The site posed a problem of mixed chemistry: a stretch of β-strand and its neighboring loops, where hydrophobic side chains lay among charged ones and exposed backbone groups. A binder had to cover the nonpolar surface without leaving polar atoms buried and unpaired. The target was an aminoglycoside phosphotransferase from Burkholderiales, possibly a single domain of it, and the binder was a nanobody.

Target sequence: MSITALPSPVAREIGTLVQALAARGLVPVHCEQSESFGNFEVGFVRGPLSFSVVRDRGQFHVDRVEREVLEPVGLWRSFSGVRSLELPLLAWVESHAAV

Starting nanobody: DVQLQESGGGLVQAGGSLRLSCAASGSTSGIWVMGWWRQAPGKEREFVARIDSTGSTYLADSVKGRFTISIDSAENTLALQMNRLKPEDTAVYYCFAVARGRYWGQGTQVTVSS

Structure prediction before any mutation:
Amino acid sequence: MSITALPSPVAREIGTLVQALAARGLVPVHCEQSESFGNFEVGFVRGPLSFSVVRDRGQFHVDRVEREVLEPVGLWRSFSGVRSLELPLLAWVESHAAV
Amino acid sequence: DVQLQESGGGLVQAGGSLRLSCAASGSTSGIWVMGWWRQAPGKEREFVARIDSTGSTYLADSVKGRFTISIDSAENTLALQMNRLKPEDTAVYYCFAVARGRYWGQGTQVTVSS
């Protein structure tokens, strides 16, 4: 499974997370950037599971998944850094989440 | 926003085939996943198949080898080829797309008689 080349600013911010997701079979299939605030969204898929990781004005969150799926696993929130998002996100994707 | 319209459902005998289509319109350039879910009477929605923007596909175990998912050259029309249909494939089939949100069609009925 190959990690597609992400734009350098995106790779700088979440490259370690992208590698950790790839190790769990999650493939980046979409990336949108904004010049404002360094905002971006990266979409991931594995089997029936799809979600995105969003950077919004220095905060990070999981998107494209319903609240009732994310809230019980502690992902219905913003995170101040990608490292604090990583642990609960990896735990969730390892639990065979499907959306 | 994305609008999805399914077509191609109907009644077919067991062992037969159907081809479902899903036309996407609106802000379709941002779509990165399209696929199908289905819901039989009295059951929860069940994942069927999806295709991503790289062309990679994934099908549920229950339909592998019988169903094929594809996007035609327009990239705005999704297809599900359903072969060797069984009565347990009877369901409403919903097209879905993941873009700036998750979008769903209204569904098309597939009925497989024995």

Residues were numbered sequentially along each chain, not by an antibody scheme. All structures were predicted, and each effect came from comparing computed interfaces rather than from measurement.

In the starting model, Trp32 of the binder's CDR1 lay against the target's Val29, His30, Gly43 and Arg64. CDR2 reached the target's Val29, Val45, Gly47 and Pro48, while CDR3 gathered around its Arg64, Ser50 and Val99. This design served as the initial running best, and every candidate was made by editing the running best of the moment.

The first candidate changed tryptophan 32 to asparagine, threonine 54 to leucine and tyrosine 58 to asparagine, and was predicted to diminish binding greatly. Two aromatic contacts were at stake, Trp32 on the strands and Tyr58 on the target's Gly47 and Pro48, along with Thr54 on its Val29. No reliable binding geometry emerged. Small amides may have covered too little surface, but no single edit could be blamed.

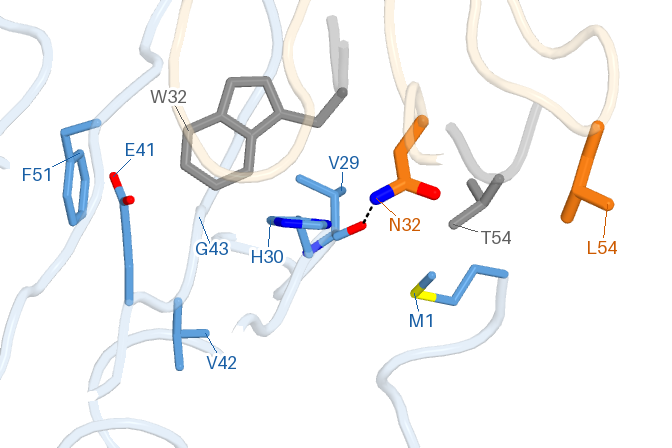
Tryptophan 32 to asparagine and threonine 54 to leucine near the target's Val29, His30 and Gly43, with old side chains gray, new ones orange and target residues blue. In every panel, a dashed line is a polar contact in that particular model; the discussion ignores those that don't recur across predictions.

Tyrosine 58 to threonine, alanine 99 to serine and glycine 101 to tyrosine were together disfavored by the calculation. The binder's Ala99 had made a backbone hydrogen bond to the target's Arg64, which Gly101 only grazed. The candidate could not be placed with confidence, so added bulk in CDR3 and loss of the ring at position 58 both remained possible causes.

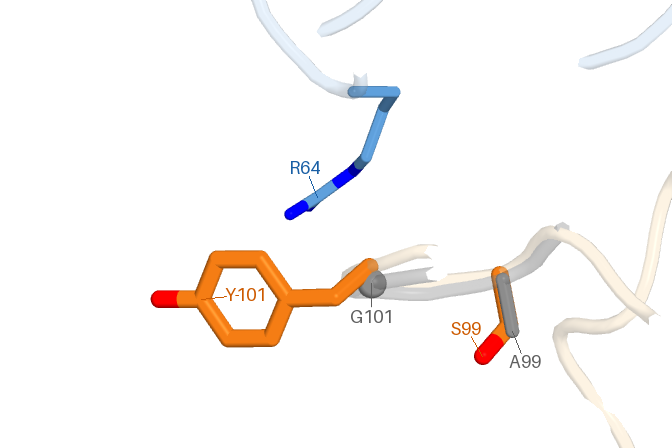
Glycine 101 to tyrosine and alanine 99 to serine, laid onto the earlier pose beside the target's Arg64.

Serine 53 to glycine, in CDR2, was predicted to diminish binding. The serine had hydrogen-bonded to the backbone of the target's Val29. Glycine has no hydroxyl to offer and makes a loop more flexible, and either could explain why the modelled placement became uncertain.

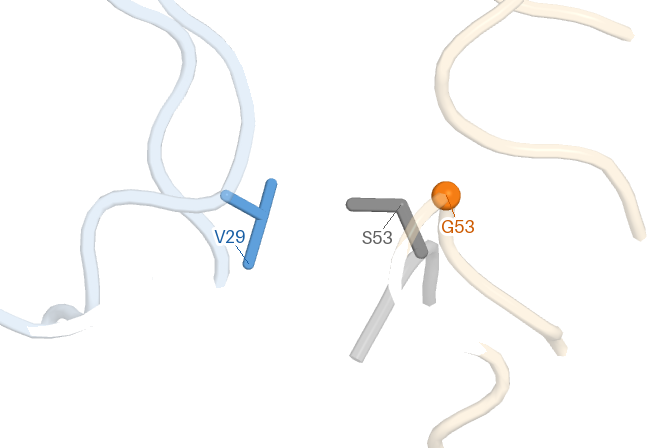
Serine 53 to glycine beside the target's Val29.

The calculation disfavored glycine 30 to glutamate in CDR1. This glycine had no consistent contact with the target, and the candidate gave no dependable pose, so the contacts did not explain the result.

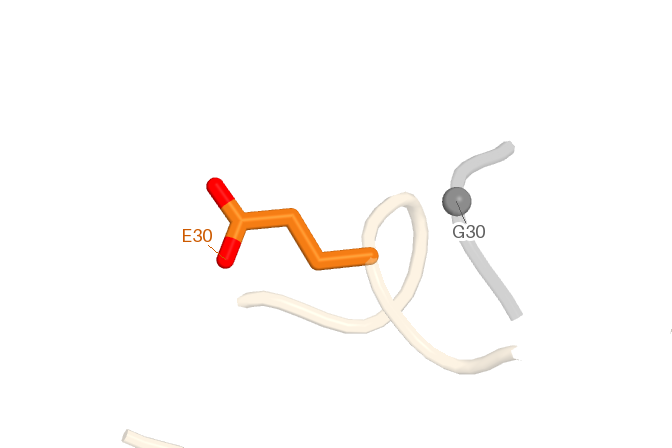
Glycine 30 to glutamate, with no target residue close enough to be drawn.

A candidate combining glycine 30 to proline, arginine 100 to tyrosine and arginine 102 to proline was strongly disfavored. The binder's Arg100 had bonded through its backbone to the target's Arg64, despite their like charges, and Arg102 had hydrogen-bonded to the target's Ser50 and Val99. No trustworthy pose remained. Any relief of repulsion may have been outweighed by losing the Arg102 side chain or by constraining two loops with prolines.

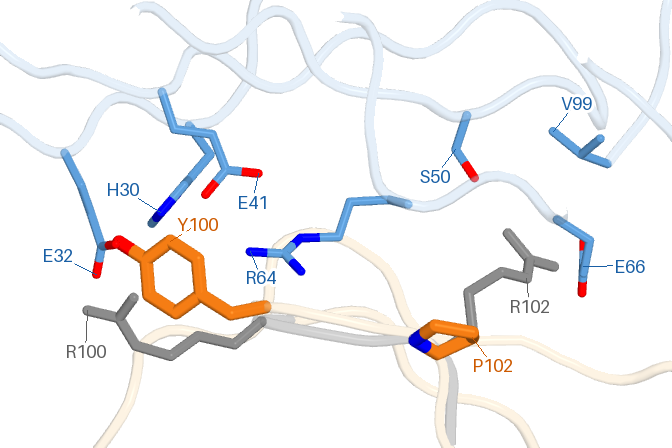
Arginine 102 to proline and arginine 100 to tyrosine, laid onto the earlier pose near the target's Ser50, Arg64, Glu66 and Val99.

Tryptophan 32 to methionine, serine 56 to glycine and tyrosine 58 to histidine were predicted to boost binding greatly. Met32 kept the tryptophan's partners and also reached the target's Ser50 and Phe51, perhaps because a flexible chain could follow the surface more closely than a rigid ring. Gly56 brushed the target's Met1, while His58 retained Gly47 but let go of Pro48.

In CDR3, Arg102 gave up its hydrogen bond to the target's Val99, gaining one to the backbone of Arg64 and a salt bridge with Glu66. This comparison alone could not divide the credit among the edits, and all three were carried into the new running best.

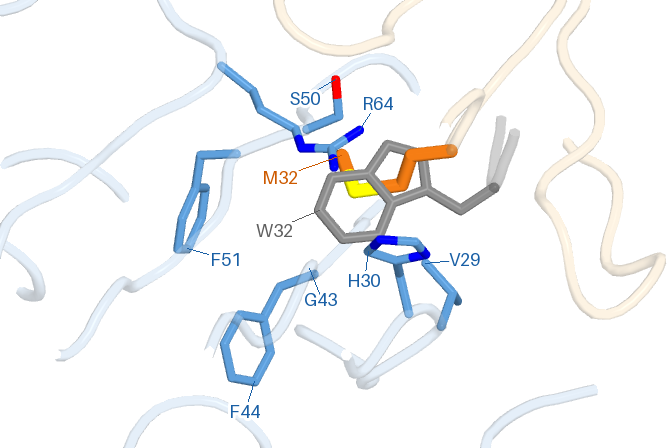
Tryptophan 32 to methionine among the target's Val29, His30, Gly43, Ser50, Phe51 and Arg64.

Alanine 99 to glutamate was strongly disfavored by the calculation. A negative charge near the target's Arg64 might seem attractive, but the alanine had bonded to that residue through its backbone. The longer, charged side chain may have disturbed that approach, though the pose was too uncertain to show how.

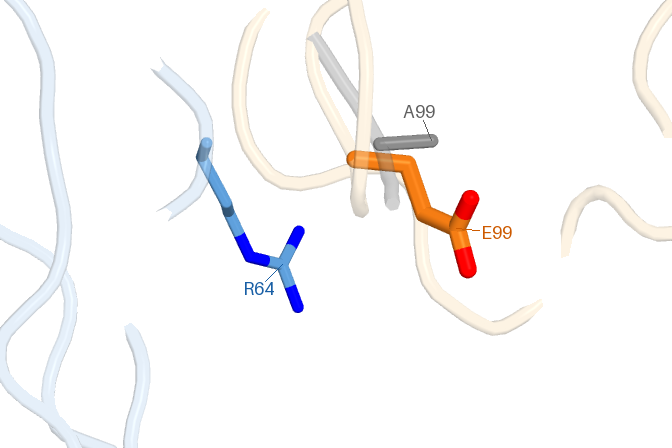
Alanine 99 to glutamate, laid onto the earlier pose beside the target's Arg64.

Returning methionine 32 to tryptophan was predicted to diminish binding sharply. The indole picked up the target's Val45 but lost Phe51 and Arg64. The binder's Arg100 regained a backbone bond to Arg64, while Gly30 lost one it had acquired there, and the salt bridge from Arg102 to the target's Glu66 disappeared. This reversal isolated the methionine as a major contributor and suggested that it helped seat the surrounding loops.

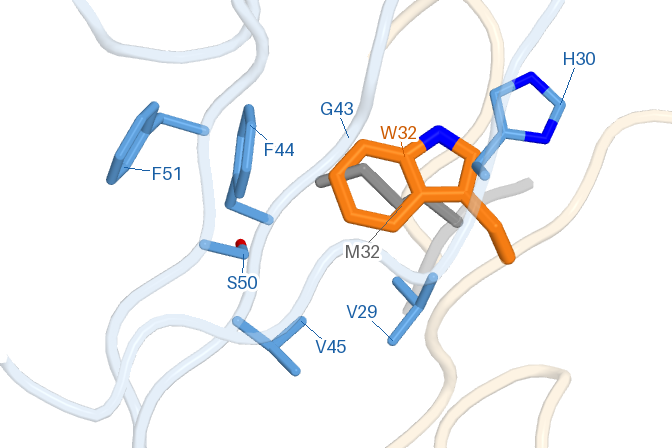
Methionine 32 to tryptophan near the target's Val29, His30, Gly43, Val45, Ser50 and Phe51.

Methionine 32 to phenylalanine was also strongly disfavored. The smaller ring still rested on the target's Val29, His30 and Gly43, but missed Ser50, Phe51 and Arg64. With both aromatics failing to reach Phe51 and Arg64 in this background, shape and flexibility seemed to matter more than hydrophobicity alone.

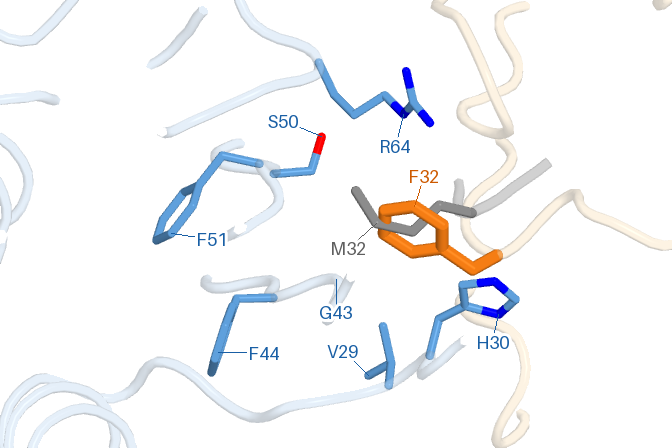
Methionine 32 to phenylalanine near the target's Val29, His30, Gly43, Ser50, Phe51 and Arg64.

For glycine 56 to tyrosine, the prediction was greatly diminished binding. The glycine had made only glancing contact with the target's Met1, and the tyrosine candidate found no settled pose. There may have been little room for a ring, or the CDR2 turn may have benefited from backbone angles that glycine adopts easily.

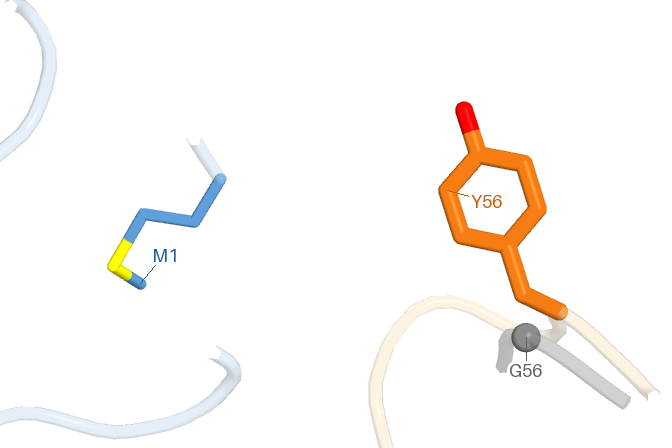
Glycine 56 to tyrosine beside the target's Met1.

Valine 98 to alanine, in CDR3, was heavily disfavored. The valine had rested against the target's Arg64, whose side chain offers nonpolar surface as well as charge. Removing two methyl groups plausibly took away that support, and the binder could no longer be positioned reliably.

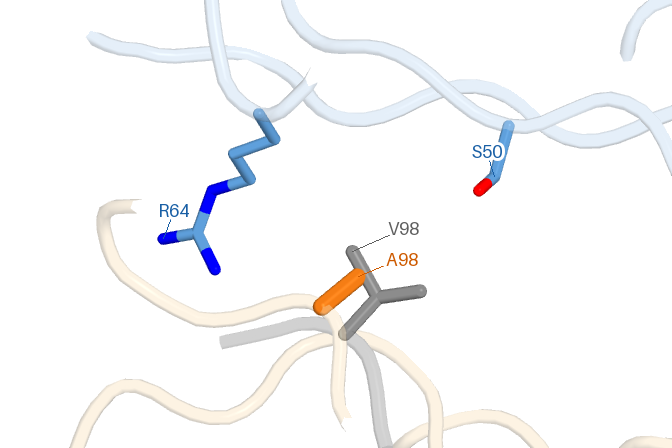
Valine 98 to alanine near the target's Ser50 and Arg64.

Valine 98 to leucine was likewise predicted to diminish binding greatly. It too left no credible arrangement in place of the valine's contact with the target's Arg64. Since both a smaller and a larger aliphatic residue fared poorly, the position appeared to need valine's compact, β-branched shape.

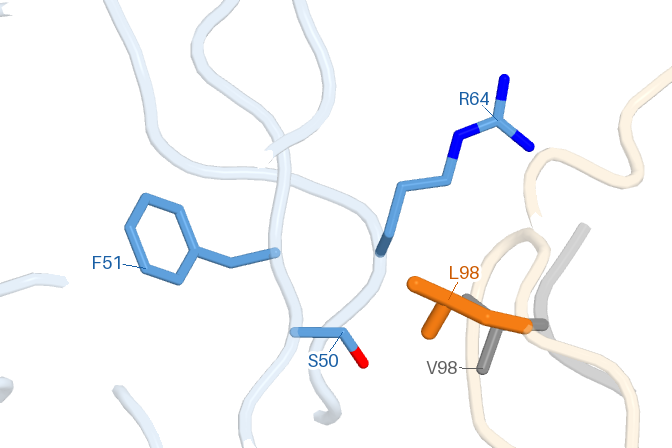
Valine 98 to leucine near the target's Ser50, Phe51 and Arg64.

The calculation strongly disfavored glycine 56 to arginine. As with tyrosine, a faint contact with the target's Met1 gave way to an unresolved pose. Two large side chains of different chemistry had similar effects, which pointed to space or loop conformation more than charge.

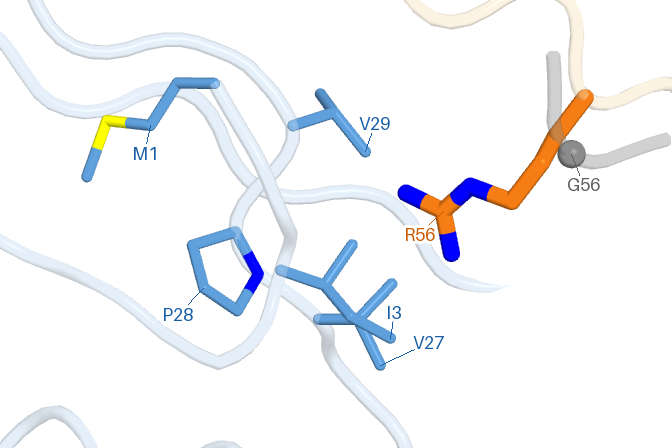
Glycine 56 to arginine near the target's Met1, Ile3, Val27, Pro28 and Val29.

Arginine 50 to asparagine, at the start of CDR2, was predicted to boost binding. The arginine had leaned on the target's Val45 and hydrogen-bonded to the backbone of Gly47, and the asparagine kept only the hydrogen bond. No new contact explained the gain, but a short neutral amide may have supplied that bond without partly burying a charge or immobilizing a long chain. The edit was carried forward into the running best.

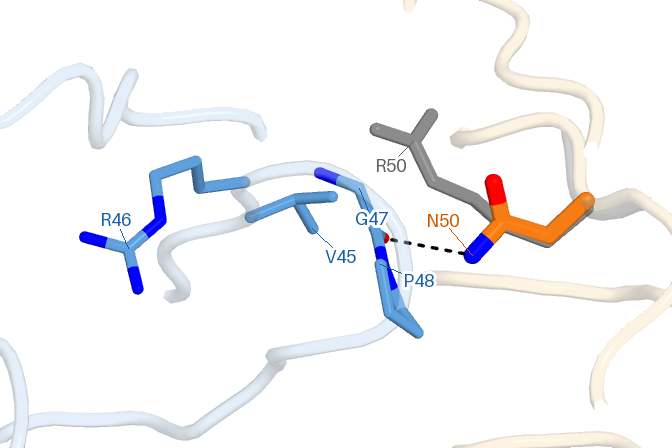
Arginine 50 to asparagine near the target's Val45, Arg46, Gly47 and Pro48.

Serine 29 to asparagine, glycine 30 to valine and serine 53 to isoleucine were disfavored as a set. The binder's position 29 still had no lasting contact, and Val30 preserved the backbone bond to the target's Arg64. Ile53 traded the serine's hydrogen bond for packing against the target's Val29 and His30. The binder's Thr54 gained contacts with the target's Met1, but Met32 lost the target's Ser50, suggesting that the interface had shifted.

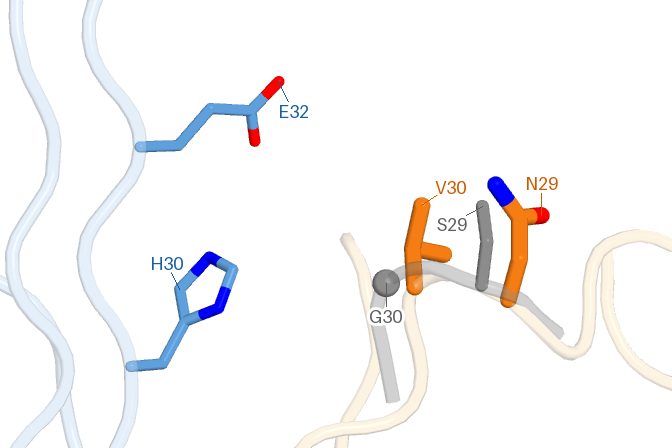
Glycine 30 to valine and serine 29 to asparagine near the target's His30 and Glu32.

Asparagine 50 to glutamine, serine 53 to aspartate and alanine 99 to asparagine were predicted to diminish binding greatly. Each altered a hydrogen-bonding residue, facing the target's Gly47, Val29 and Arg64 respectively. Glutamine has a longer reach, and aspartate cannot ordinarily donate to a backbone carbonyl, but without a believable pose the causes could not be separated.

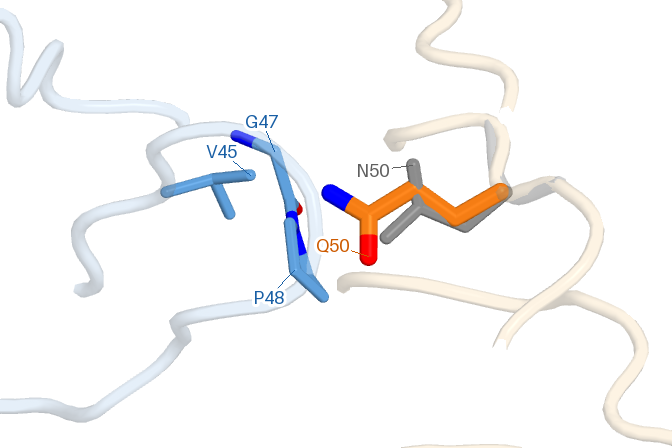
Asparagine 50 to glutamine, laid onto the earlier pose near the target's Val45, Gly47 and Pro48.

Serine 29 to asparagine and glycine 30 to valine, now joined by aspartate 52 to asparagine, left predicted binding essentially unchanged. Asn29 skimmed the target's His30, Val30 kept the backbone bond to its Arg64, and Asn52 lay on its Val29 as the aspartate had. The edits were not retained. Their neutrality implicated Ile53 in the earlier candidate with the same CDR1 pair, unless Asn52 was masking a cost here.

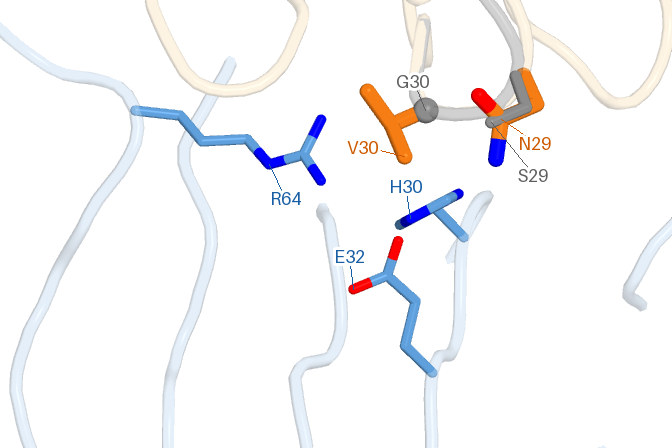
Glycine 30 to valine and serine 29 to asparagine near the target's His30, Glu32 and Arg64.

Valine 33 to tyrosine, threonine 54 to phenylalanine and arginine 102 to histidine were strongly disfavored by the calculation. The binder's Val33 had lightly touched the target's Val45 and Ser50, and Thr54 had sat against its Val29. Arg102 had linked the target's Ser50, Arg64 and Glu66, a span that a shorter, mostly neutral histidine would struggle to cover. Crowding by the new rings was also possible, and the indeterminate pose did not distinguish these explanations.

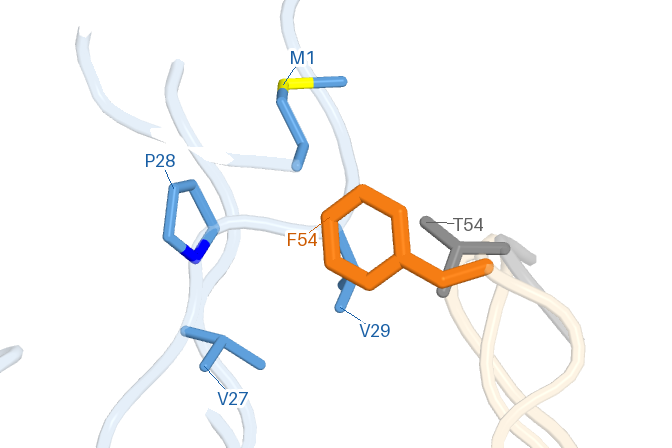
Threonine 54 to phenylalanine, laid onto the earlier pose near the target's Met1, Val27, Pro28 and Val29.

The best design overall carried tryptophan 32 to methionine, arginine 50 to asparagine, serine 56 to glycine and tyrosine 58 to histidine. It was strongly favored over the start, and its interface was predicted with confidence.

Its sequence: DVQLQESGGGLVQAGGSLRLSCAASGSTSGIMVMGWWRQAPGKEREFVANIDSTGGTHLADSVKGRFTISIDSAENTLALQMNRLKPEDTAVYYCFAVARGRYWGQGTQVTVSS

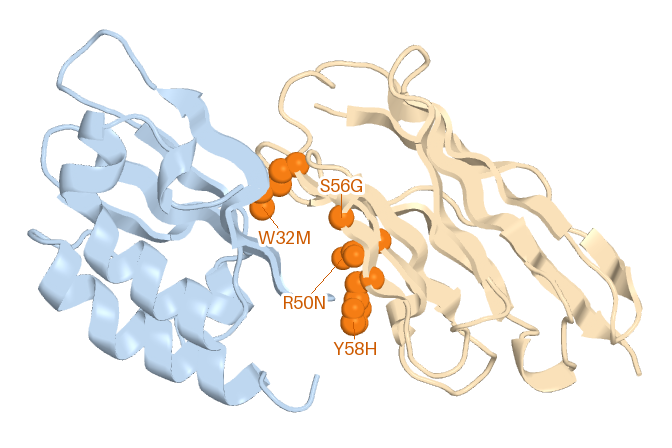
The whole final complex, with the target pale blue, the binder pale orange and side chains that differ from the start as orange spheres.

Against this target, the predictions favored a flexible hydrophobic side chain at binder position 32, where methionine covered the target's His30, Gly43, Ser50, Phe51 and Arg64. That arginine was a hub, also engaged by the binder's Val98 and the backbones of Gly30 and Ala99. The binder's Arg102 bonded to the target's Ser50 and the backbone of Arg64 and paired with Glu66, although it was never edited alone.

In CDR2, the calculations favored short, neutral polar side chains facing exposed backbone: Asn50 for the target's Gly47 and Ser53 for its Val29. The binder's Asp52 and Thr54 added packing on Val29, while His58 and the framework's Phe47 covered the target's Gly47 and Pro48.

The choices to avoid, by these predictions, were aromatic rings at position 32, large side chains at 56, shrinking or enlarging the valine at 98, glutamate at 30 or 99, and removing the hydroxyl at 53. Close fit and well-placed hydrogen bonds appeared to serve this site better than added bulk.